Q: How does a nanobody grip a site where greasy side chains lie among charged ones, spread over helices and loops? It has to cover the former without stranding the latter away from water. The target is a helix-turn-helix domain-containing protein from Rhodovulum.

Target: MTDSYPKPPAHAAPYVDILGSALAVRFLMAFGGAELYWAENPGERSRVVQIVGVDLASALARADLPPRVPLAKPWLAACLAHEGLSVAEIARTLHASDVAVRGWLRKNPYRPSPAMWGDA

Starting nanobody: QVQLQESGGGLVQAGGSLRLSCAASGNLLRFLIVGWYRQAPGKEREFVASIYLNGVTDYADSVKGRFTISRDNAKNTVYLQMNSLKPEDTAVYYCAVRELSGGRSPSESAYWGQGTQVTVSS

Modelled complex:
């Protein structure tokens, strides 16, 4: 378990518990704010399966989650900053402004030793 | 370990076109960012173009309107279409990717190809 990301907020925690941190970040980036049908039939939308795989898509469907997937952009920004992404890269990844990202990171200051993308 | 293989470089006359390819081992959807960089002799490596997991693209000012980055997820390949080439575009072009490491080391999340030479003659 490589779970060194910041602790998720309560509304994102069930997704992290089911998917693990890295895959939960990918899932919430793809579906945050969307309404999903949590049917046991796998044919609701193949996009969930494309991101998390069939087994974890089934686990999500059985977990009695609310139909609306939460927005957790401040937490997502902190996770991406932990990965060494710049403010500009985080903003593009999350469809947000640089100002919003700086605000989120100031309020949730998780910043390990930074490494710059492309310094190879 | 991620392996990247660039192809499509070569010699072309000014005004011509080339299409570079970057084939990745594994699933392209794992990468947050796939980018192209270039380095001319005696110069520092510079950003050219990038494509994000969500499909957003970004370009250096010097190539806007002439270069287009795209991807084909089924082939695990990212492309750089280079039109209206100028001698100033002569460089080794590198593909680079960034993935989620789960919070490990940033050096474990960024990978580079070996490069492909593009030479634009006047």
């Amino acid at each position: 378990m490589t779970d060194s990301y910041p602790k998720p907020p309560a509304h994102a925690a069930p997704y992290v518990d089911i998917l693990g941190s890295a895959l939960a970040v990918r899932f919430l980036m793809a579906f945050g704010g969307a309404e999903l049908y949590w049917a046991e039939n796998p044919g609701e939308r193949s996009r969930v399966v494309q991101i998390v795989g069939v087994d974890l898509a089934s686990a999500l469907a059985r977990a009695d989650l609310p139909p609306r997937v939460p927005l957790a952009k401040p937490w997502l920004a902190a996770c991406l900053a932990h990965e060494g992404l710049s403010v500009a890269e985080i903003a593009r990844t999350l469809h947000a402004s640089d100002v919003a990202v700086r605000g989120w990171l100031r309020k949730n200051p998780y910043r390990p030793s930074p490494a710059m993308w492309g310094d190879a | 370990q991620v392996q990247l293989q660039e192809s499509g470089g070569g010699l072309v006359q000014a005004g011509g076109s080339l299409r570079l390819s970057c084939a990745a081992s594994g699933n392209l959807l794992r990468f947050l960012i796939v980018g192209w960089y270039r380095q001319a002799p005696g110069k520092e490596r510079e950003f050219v173009a990038s494509i994000y997991l969500n499909g957003v693209t970004d370009y250096a000012d010097s190539v806007k309107g002439r270069f287009t980055i795209s991807r084909d997820n089924a082939k695990n390949t990212v492309y750089l279409q280079m039109n209206s080439l100028k001698p100033e575009d002569t460089a080794v072009y590198y593909c680079a990717v960034r993935e989620l490491s789960g919070g490990r080391s940033p050096s474990e999340s960024a990978y580079w190809g070996q490069g492909t030479q593009v030479t634009v003659s006047s």

A: Each round tests swaps on the running best, initially this nanobody. All structures and outcomes here are computed, not measured. Numbering runs sequentially along each chain, without an antibody scheme.

Q: Does R98E improve binding, or is it a liability?

A: It's a predicted liability. The binder's Arg98, in CDR3, rests against target Leu85 and Trp117, while the variant has no reliable pose. Glutamate is shorter and may be repelled by the target's nearby Glu89.

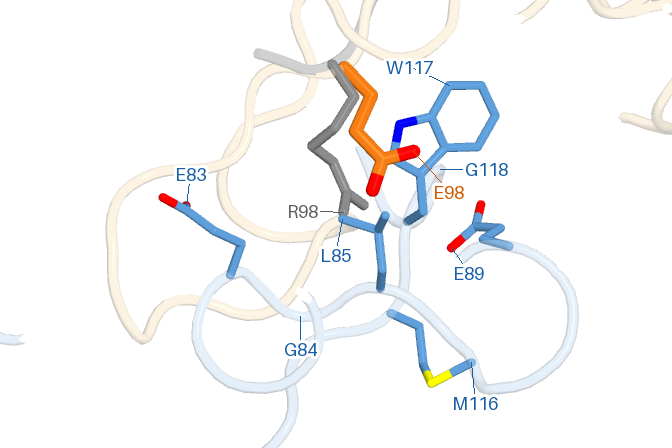
R98E laid onto the earlier pose, with the old side chain gray, the new orange, and target residues, including Leu85, Glu89 and Trp117, blue. Throughout, dashed lines are the polar contacts of just the one model drawn; the discussion ignores those that don't recur across predictions.

Q: R30S, Y52F and D58N: good idea or bad idea?

A: Bad idea; predicted binding drops. Binder Arg30 only grazes target Arg26, but Tyr52 lies against target Glu89 and Arg92, and Asp58 pairs with that Arg92. The variant cannot be placed confidently. Losing the salt bridge may matter, though no swap is isolated.

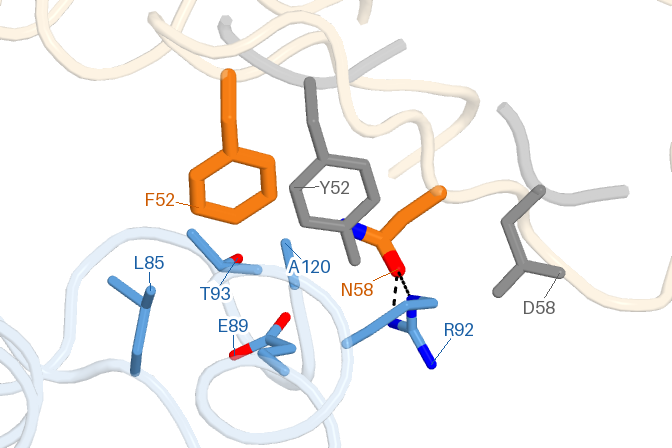
Y52F and D58N beside target Glu89 and Arg92.

Q: Does L100F with S109R weaken binding?

A: Yes, it's predicted to. Binder Leu100 nestles among target Ala22, Val25, Arg26 and Glu83, while Ser109 just brushes that glutamate. No dependable pose emerges. Phenylalanine may fit poorly, but either swap could be responsible.

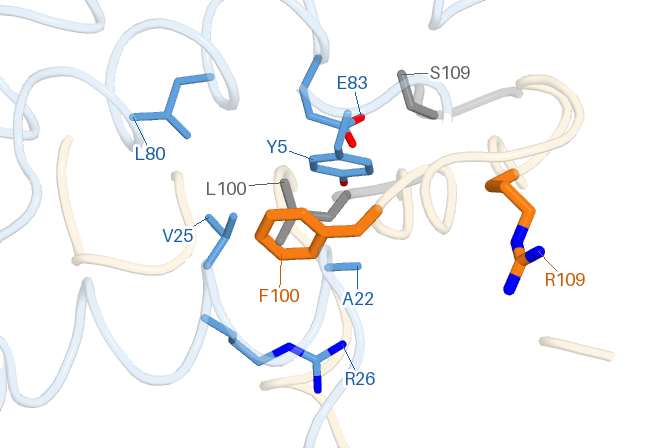
L100F and S109R with target Ala22, Val25, Arg26 and Glu83.

Q: Is G102P an improvement or a liability?

A: A liability, as modelled. The backbone of binder Gly102 hydrogen-bonds to target Glu83. Proline lacks an amide hydrogen and restricts the loop's shape, which may explain why the variant's placement is uncertain.

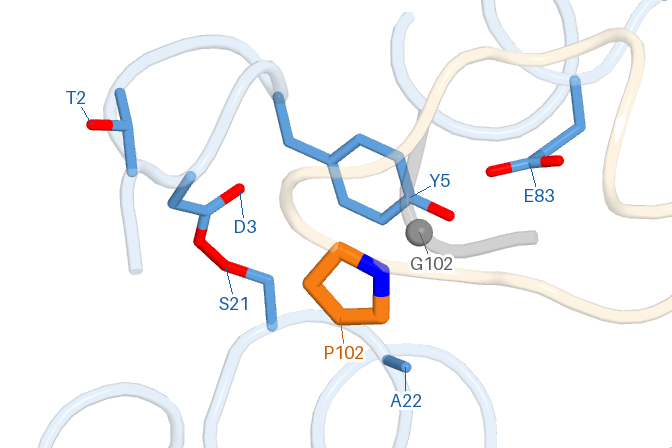
G102P near target Tyr5 and Glu83.

Q: Is L32I a good idea or a bad one?

A: Good idea: predicted affinity rises, making this the running best. In CDR1, Leu32 touches target Met29, Leu80 and Leu85; isoleucine keeps Met29 and Leu85. Binder Leu53 also reaches target Met29, while Ile33 leaves target Glu89 and Arg98 leaves target Leu85. Branching nearer the backbone may suit the loop, but the contacts don't clearly explain the gain.

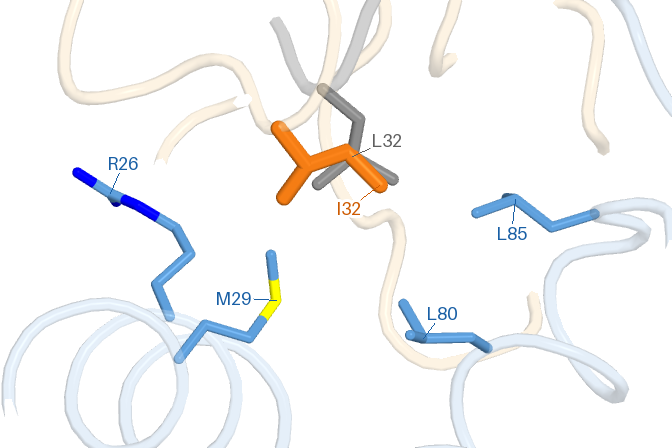
L32I beside target Met29, Leu80 and Leu85.

Q: Does D58T weaken binding?

A: No, it strengthens predicted binding and is kept. This CDR2 position gives up its salt bridge to target Arg92 but still lies against it, and now meets target Asp119. Binder Tyr52 gains hydrogen bonds to both, and Phe47 also touches that aspartate. Binder Leu29 loses its bond to target Arg26, and Leu53 leaves target Met29. Removing a negative charge plausibly lets the target's Asp119 approach.

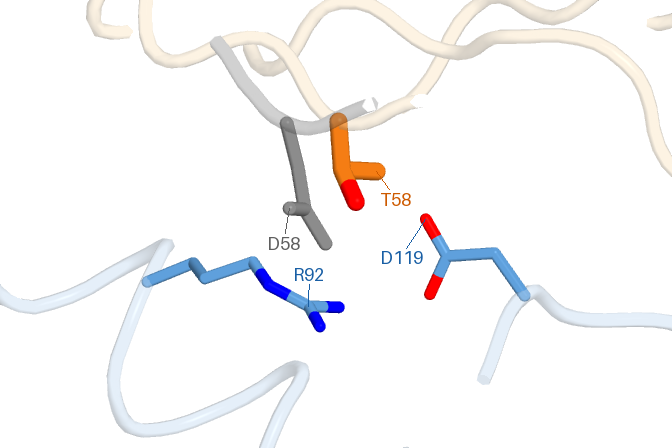
D58T with target Arg92 and Asp119.

Q: Do L29G, E99Q and S107A help or hurt?

A: They help in the prediction, and all three carry forward. Binder Leu29 lies against target Gln50 and Ile51 in the preceding design; glycine instead restores the backbone bond to target Arg26. Gln99 newly skims target Glu83, and Ala107 drops a faint contact with target Met116.

Binder Arg98, Gly102 and Arg104 gain contacts with target Leu85, Tyr5 and Thr2, respectively, while binder Asn27, Arg30 and Phe47 lose interactions. A more flexible CDR1 may let the loops settle, but the credit belongs to the set.

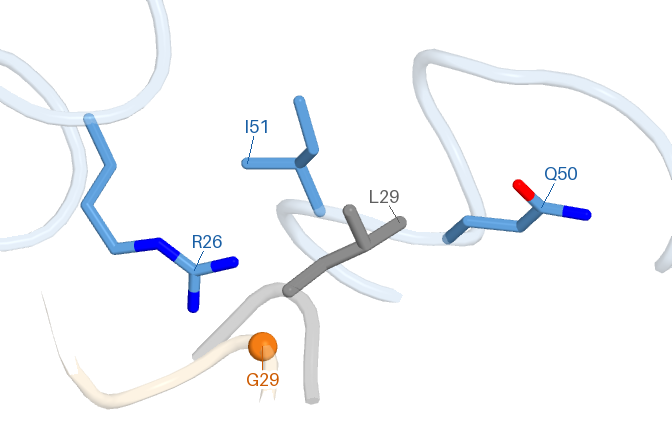
L29G with target Arg26, Gln50 and Ile51.

Q: T58W with A110M: good idea or bad?

A: Bad; expected binding falls sharply. Binder Thr58 sits against target Arg92, and Ala110 against target Met116. Both replacements are bulkier, so crowding is plausible, though there is no trustworthy pose to check.

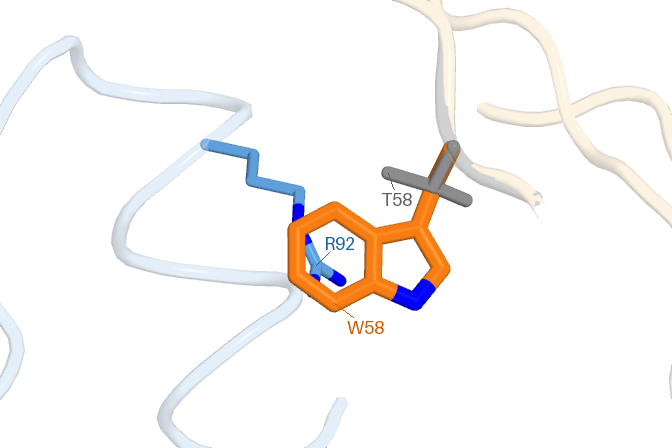
T58W laid onto the earlier pose beside target Arg92.

Q: Do R30S and L100N weaken binding?

A: Yes, greatly, in the model. Binder Leu100 covers target Val25 and Glu83, whereas asparagine meets target Ala22 in a shifted pose. Ser30 gains a backbone bond to target Arg26 as Gly29 loses its own. Binder Ile32 trades target Leu85 for Arg26 and Met29, and Ser101 loses its backbone bond to target Glu83. A polar amide may suit leucine's niche poorly, though the swaps aren't separated.

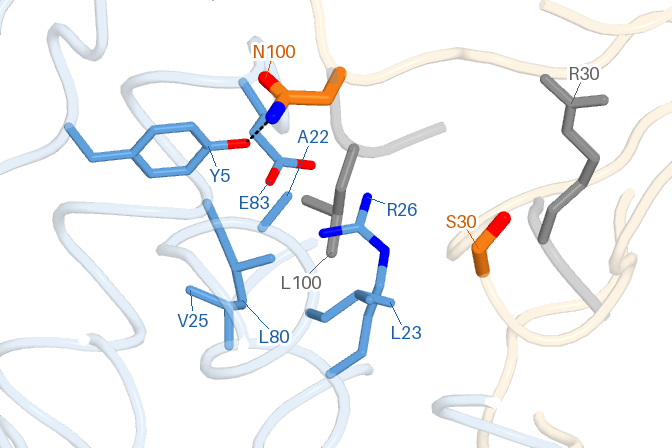
L100N and R30S with target Ala22, Val25, Arg26 and Glu83.

Q: Do G29P, I33T and S101R improve binding, or are they a liability?

A: They're a large predicted liability, leaving no convincing pose. In the running best, Gly29 bonds to target Arg26, Ile33 covers target Leu85, Glu89 and Trp117, and Ser101 holds target Glu83 through backbone and side chain. Added stiffness, lost hydrophobic surface or extra bulk could each contribute.

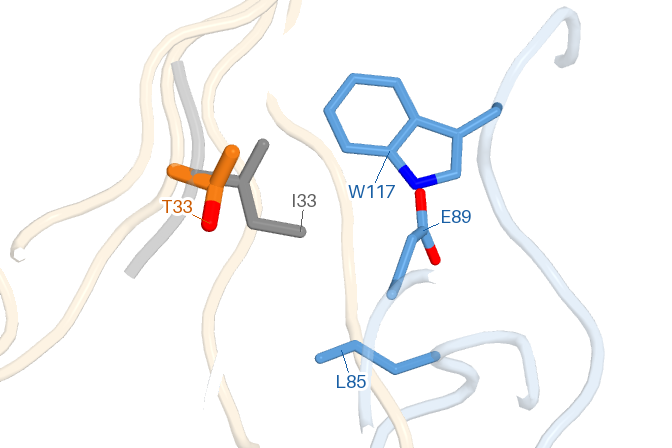
I33T laid onto the earlier pose near target Leu85, Glu89 and Trp117.

Q: V97S: good or bad for binding?

A: Bad; computed binding drops. Either residue only grazes target Trp117. Binder Leu100 leaves target Glu83 and Arg104 leaves target Thr2, while Phe47 and Leu53 gain contacts with target Asp119 and Arg26. The effect looks indirect, perhaps through weaker support at the base of CDR3.

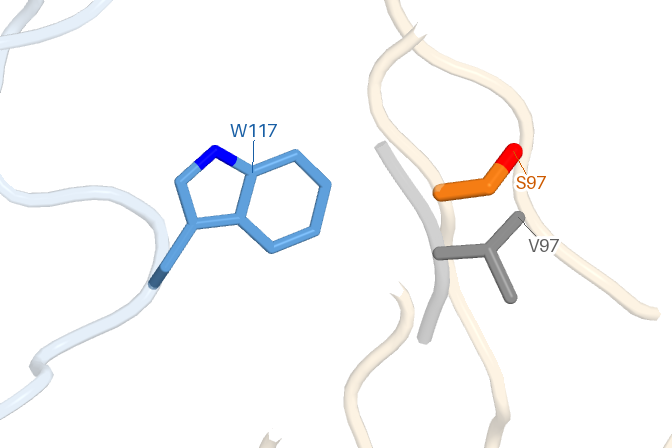
V97S beside target Trp117.

Q: Does G102R weaken binding?

A: Yes, the predicted loss is large. The backbone of binder Gly102 bonds to target Ser4, Tyr5 and Glu83. Arginine instead lies against target Trp117 in a shifted pose. CDR1 picks up contacts around target Leu23 and Arg26, but Gly29 loses its bond, and binder Ile32 and Arg98 both leave target Leu85. The original turn probably needs glycine's small size and flexibility.

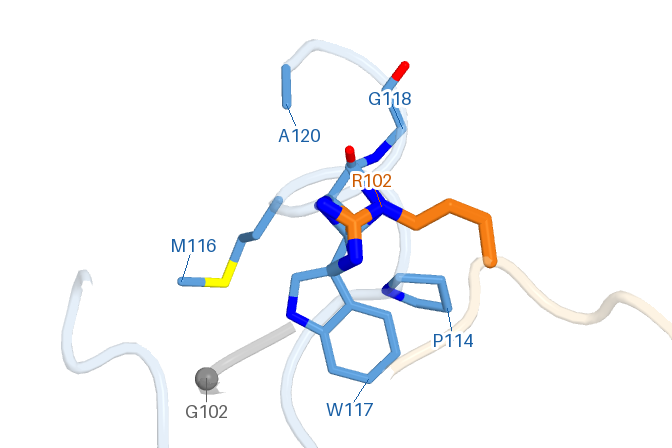
G102R near target Met116 and Trp117, with the old binder laid onto the new pose.

Q: Are R98E, S101T and G102R together a gain or a liability?

A: A severe liability, by prediction, with no reliable pose. In the running best, Arg98 touches target Leu85 and Trp117 and forms a salt bridge with target Glu89, while Ser101 and Gly102 hold target Glu83. R98E and G102R each fare poorly alone, so this says little about S101T.

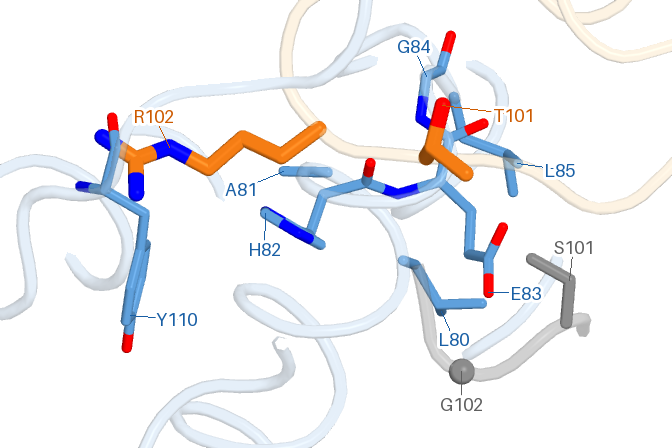
G102R and S101T laid onto the earlier pose near target His82, Glu83 and Leu85.

Q: Is L100D a good idea or a bad one?

A: A bad one; modelled binding falls steeply. Binder Leu100 contacts target Val25 and Glu83, and the variant has no dependable placement. Aspartate would put a negative charge beside both a hydrophobic side chain and another acid, a likely double penalty.

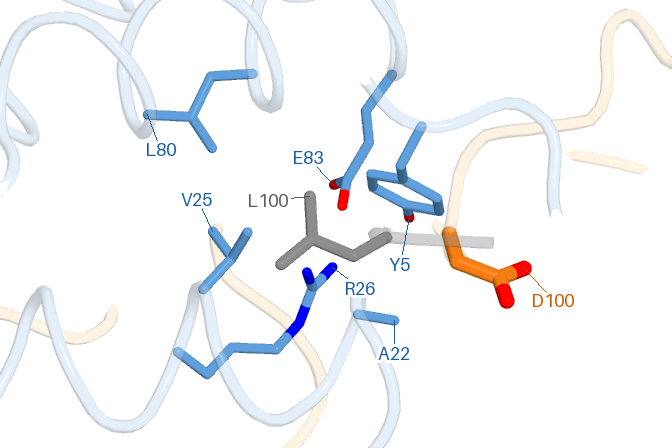
L100D near target Val25 and Glu83.

Q: Do L53I and S101T weaken binding?

A: No, they're predicted to strengthen it, and both join the running best. Binder position 53 has no steady target contact before or after, and Thr101 keeps serine's backbone and side-chain bonds to target Glu83. Branching may steady the loops, but the contacts don't explain the gain or show which swap supplies it.

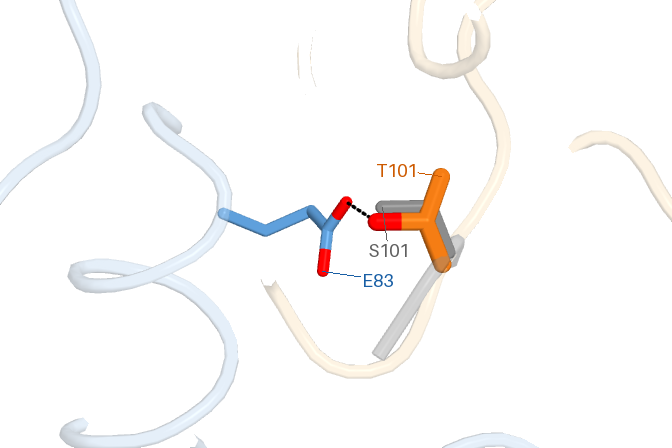
S101T beside target Glu83.

Q: Do R30G, Y52D and R98P help or hurt?

A: They hurt predicted binding badly, and the pose is unresolved. Binder Arg30 merely brushes target Arg26, but Tyr52 lies against target Glu89 and bonds to target Arg92, and Arg98 covers target Leu85 and Trp117. Aspartate might repel that glutamate, and proline might distort CDR3.

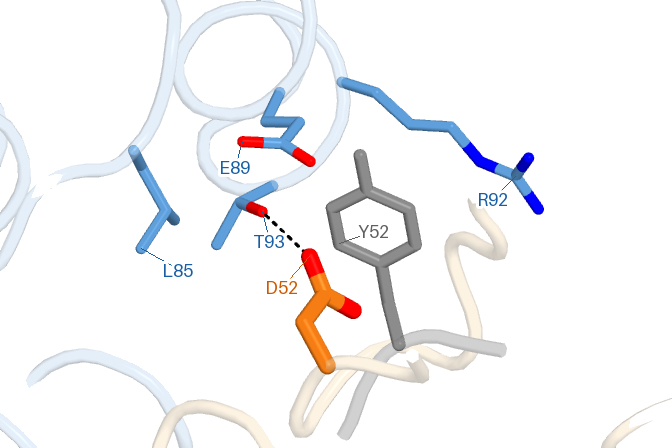
Y52D near target Glu89 and Arg92.

Q: I32W with G102Y: good idea or bad?

A: Bad; expected binding drops a long way. Binder Ile32 rests on target Leu85, and Gly102 bonds to target Ser4, Tyr5 and Glu83. Large rings may overfill either spot, though no credible pose shows how.

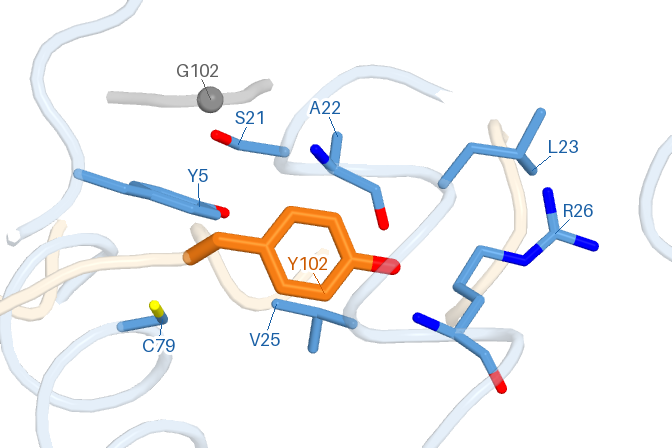
G102Y laid onto the earlier pose near target Tyr5, Ala22 and Val25.

Q: Which design comes out best overall?

A: The one carrying L29G, L32I, L53I, D58T, E99Q, S101T and S107A. Its predicted binding is far better than the start's, with moderate confidence in the modelled interface.

Final nanobody: QVQLQESGGGLVQAGGSLRLSCAASGNLGRFIIVGWYRQAPGKEREFVASIYINGVTTYADSVKGRFTISRDNAKNTVYLQMNSLKPEDTAVYYCAVRQLTGGRSPAESAYWGQGTQVTVSS

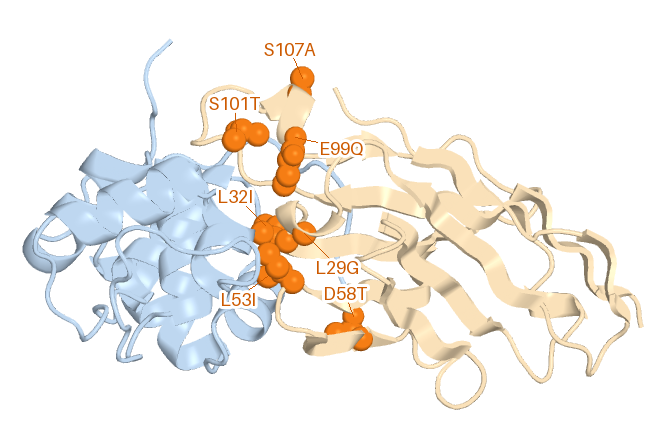
The final complex, with the target pale blue, the binder pale orange and side chains that differ from the start as orange spheres.

Q: So what does this target want from a binder?

A: The predictions favor a CDR3 that fits closely around target Glu83. That means leucine at binder position 100 against target Ala22 and Val25, a small hydroxyl side chain at 101, and glycines at 102 and 103, whose backbones also bond to the target's N-terminal loop.

Binder Ile32, Ile33 and the long Arg98 side chain cover target Leu85, while Tyr37, Ala96 and Arg98 meet target Trp117. In CDR2, Tyr52 and a small, neutral Thr58 flank target Arg92, and Asn54 hydrogen-bonds to target Arg92, Thr93 and His95. Binder Gly29 offers its backbone to target Arg26.

The predictions disfavor acids at binder positions 98 and 100, replacing Gly102, and serine at 97. Large rings at 32, 58 and 100 also look risky, though that evidence comes only from combined swaps.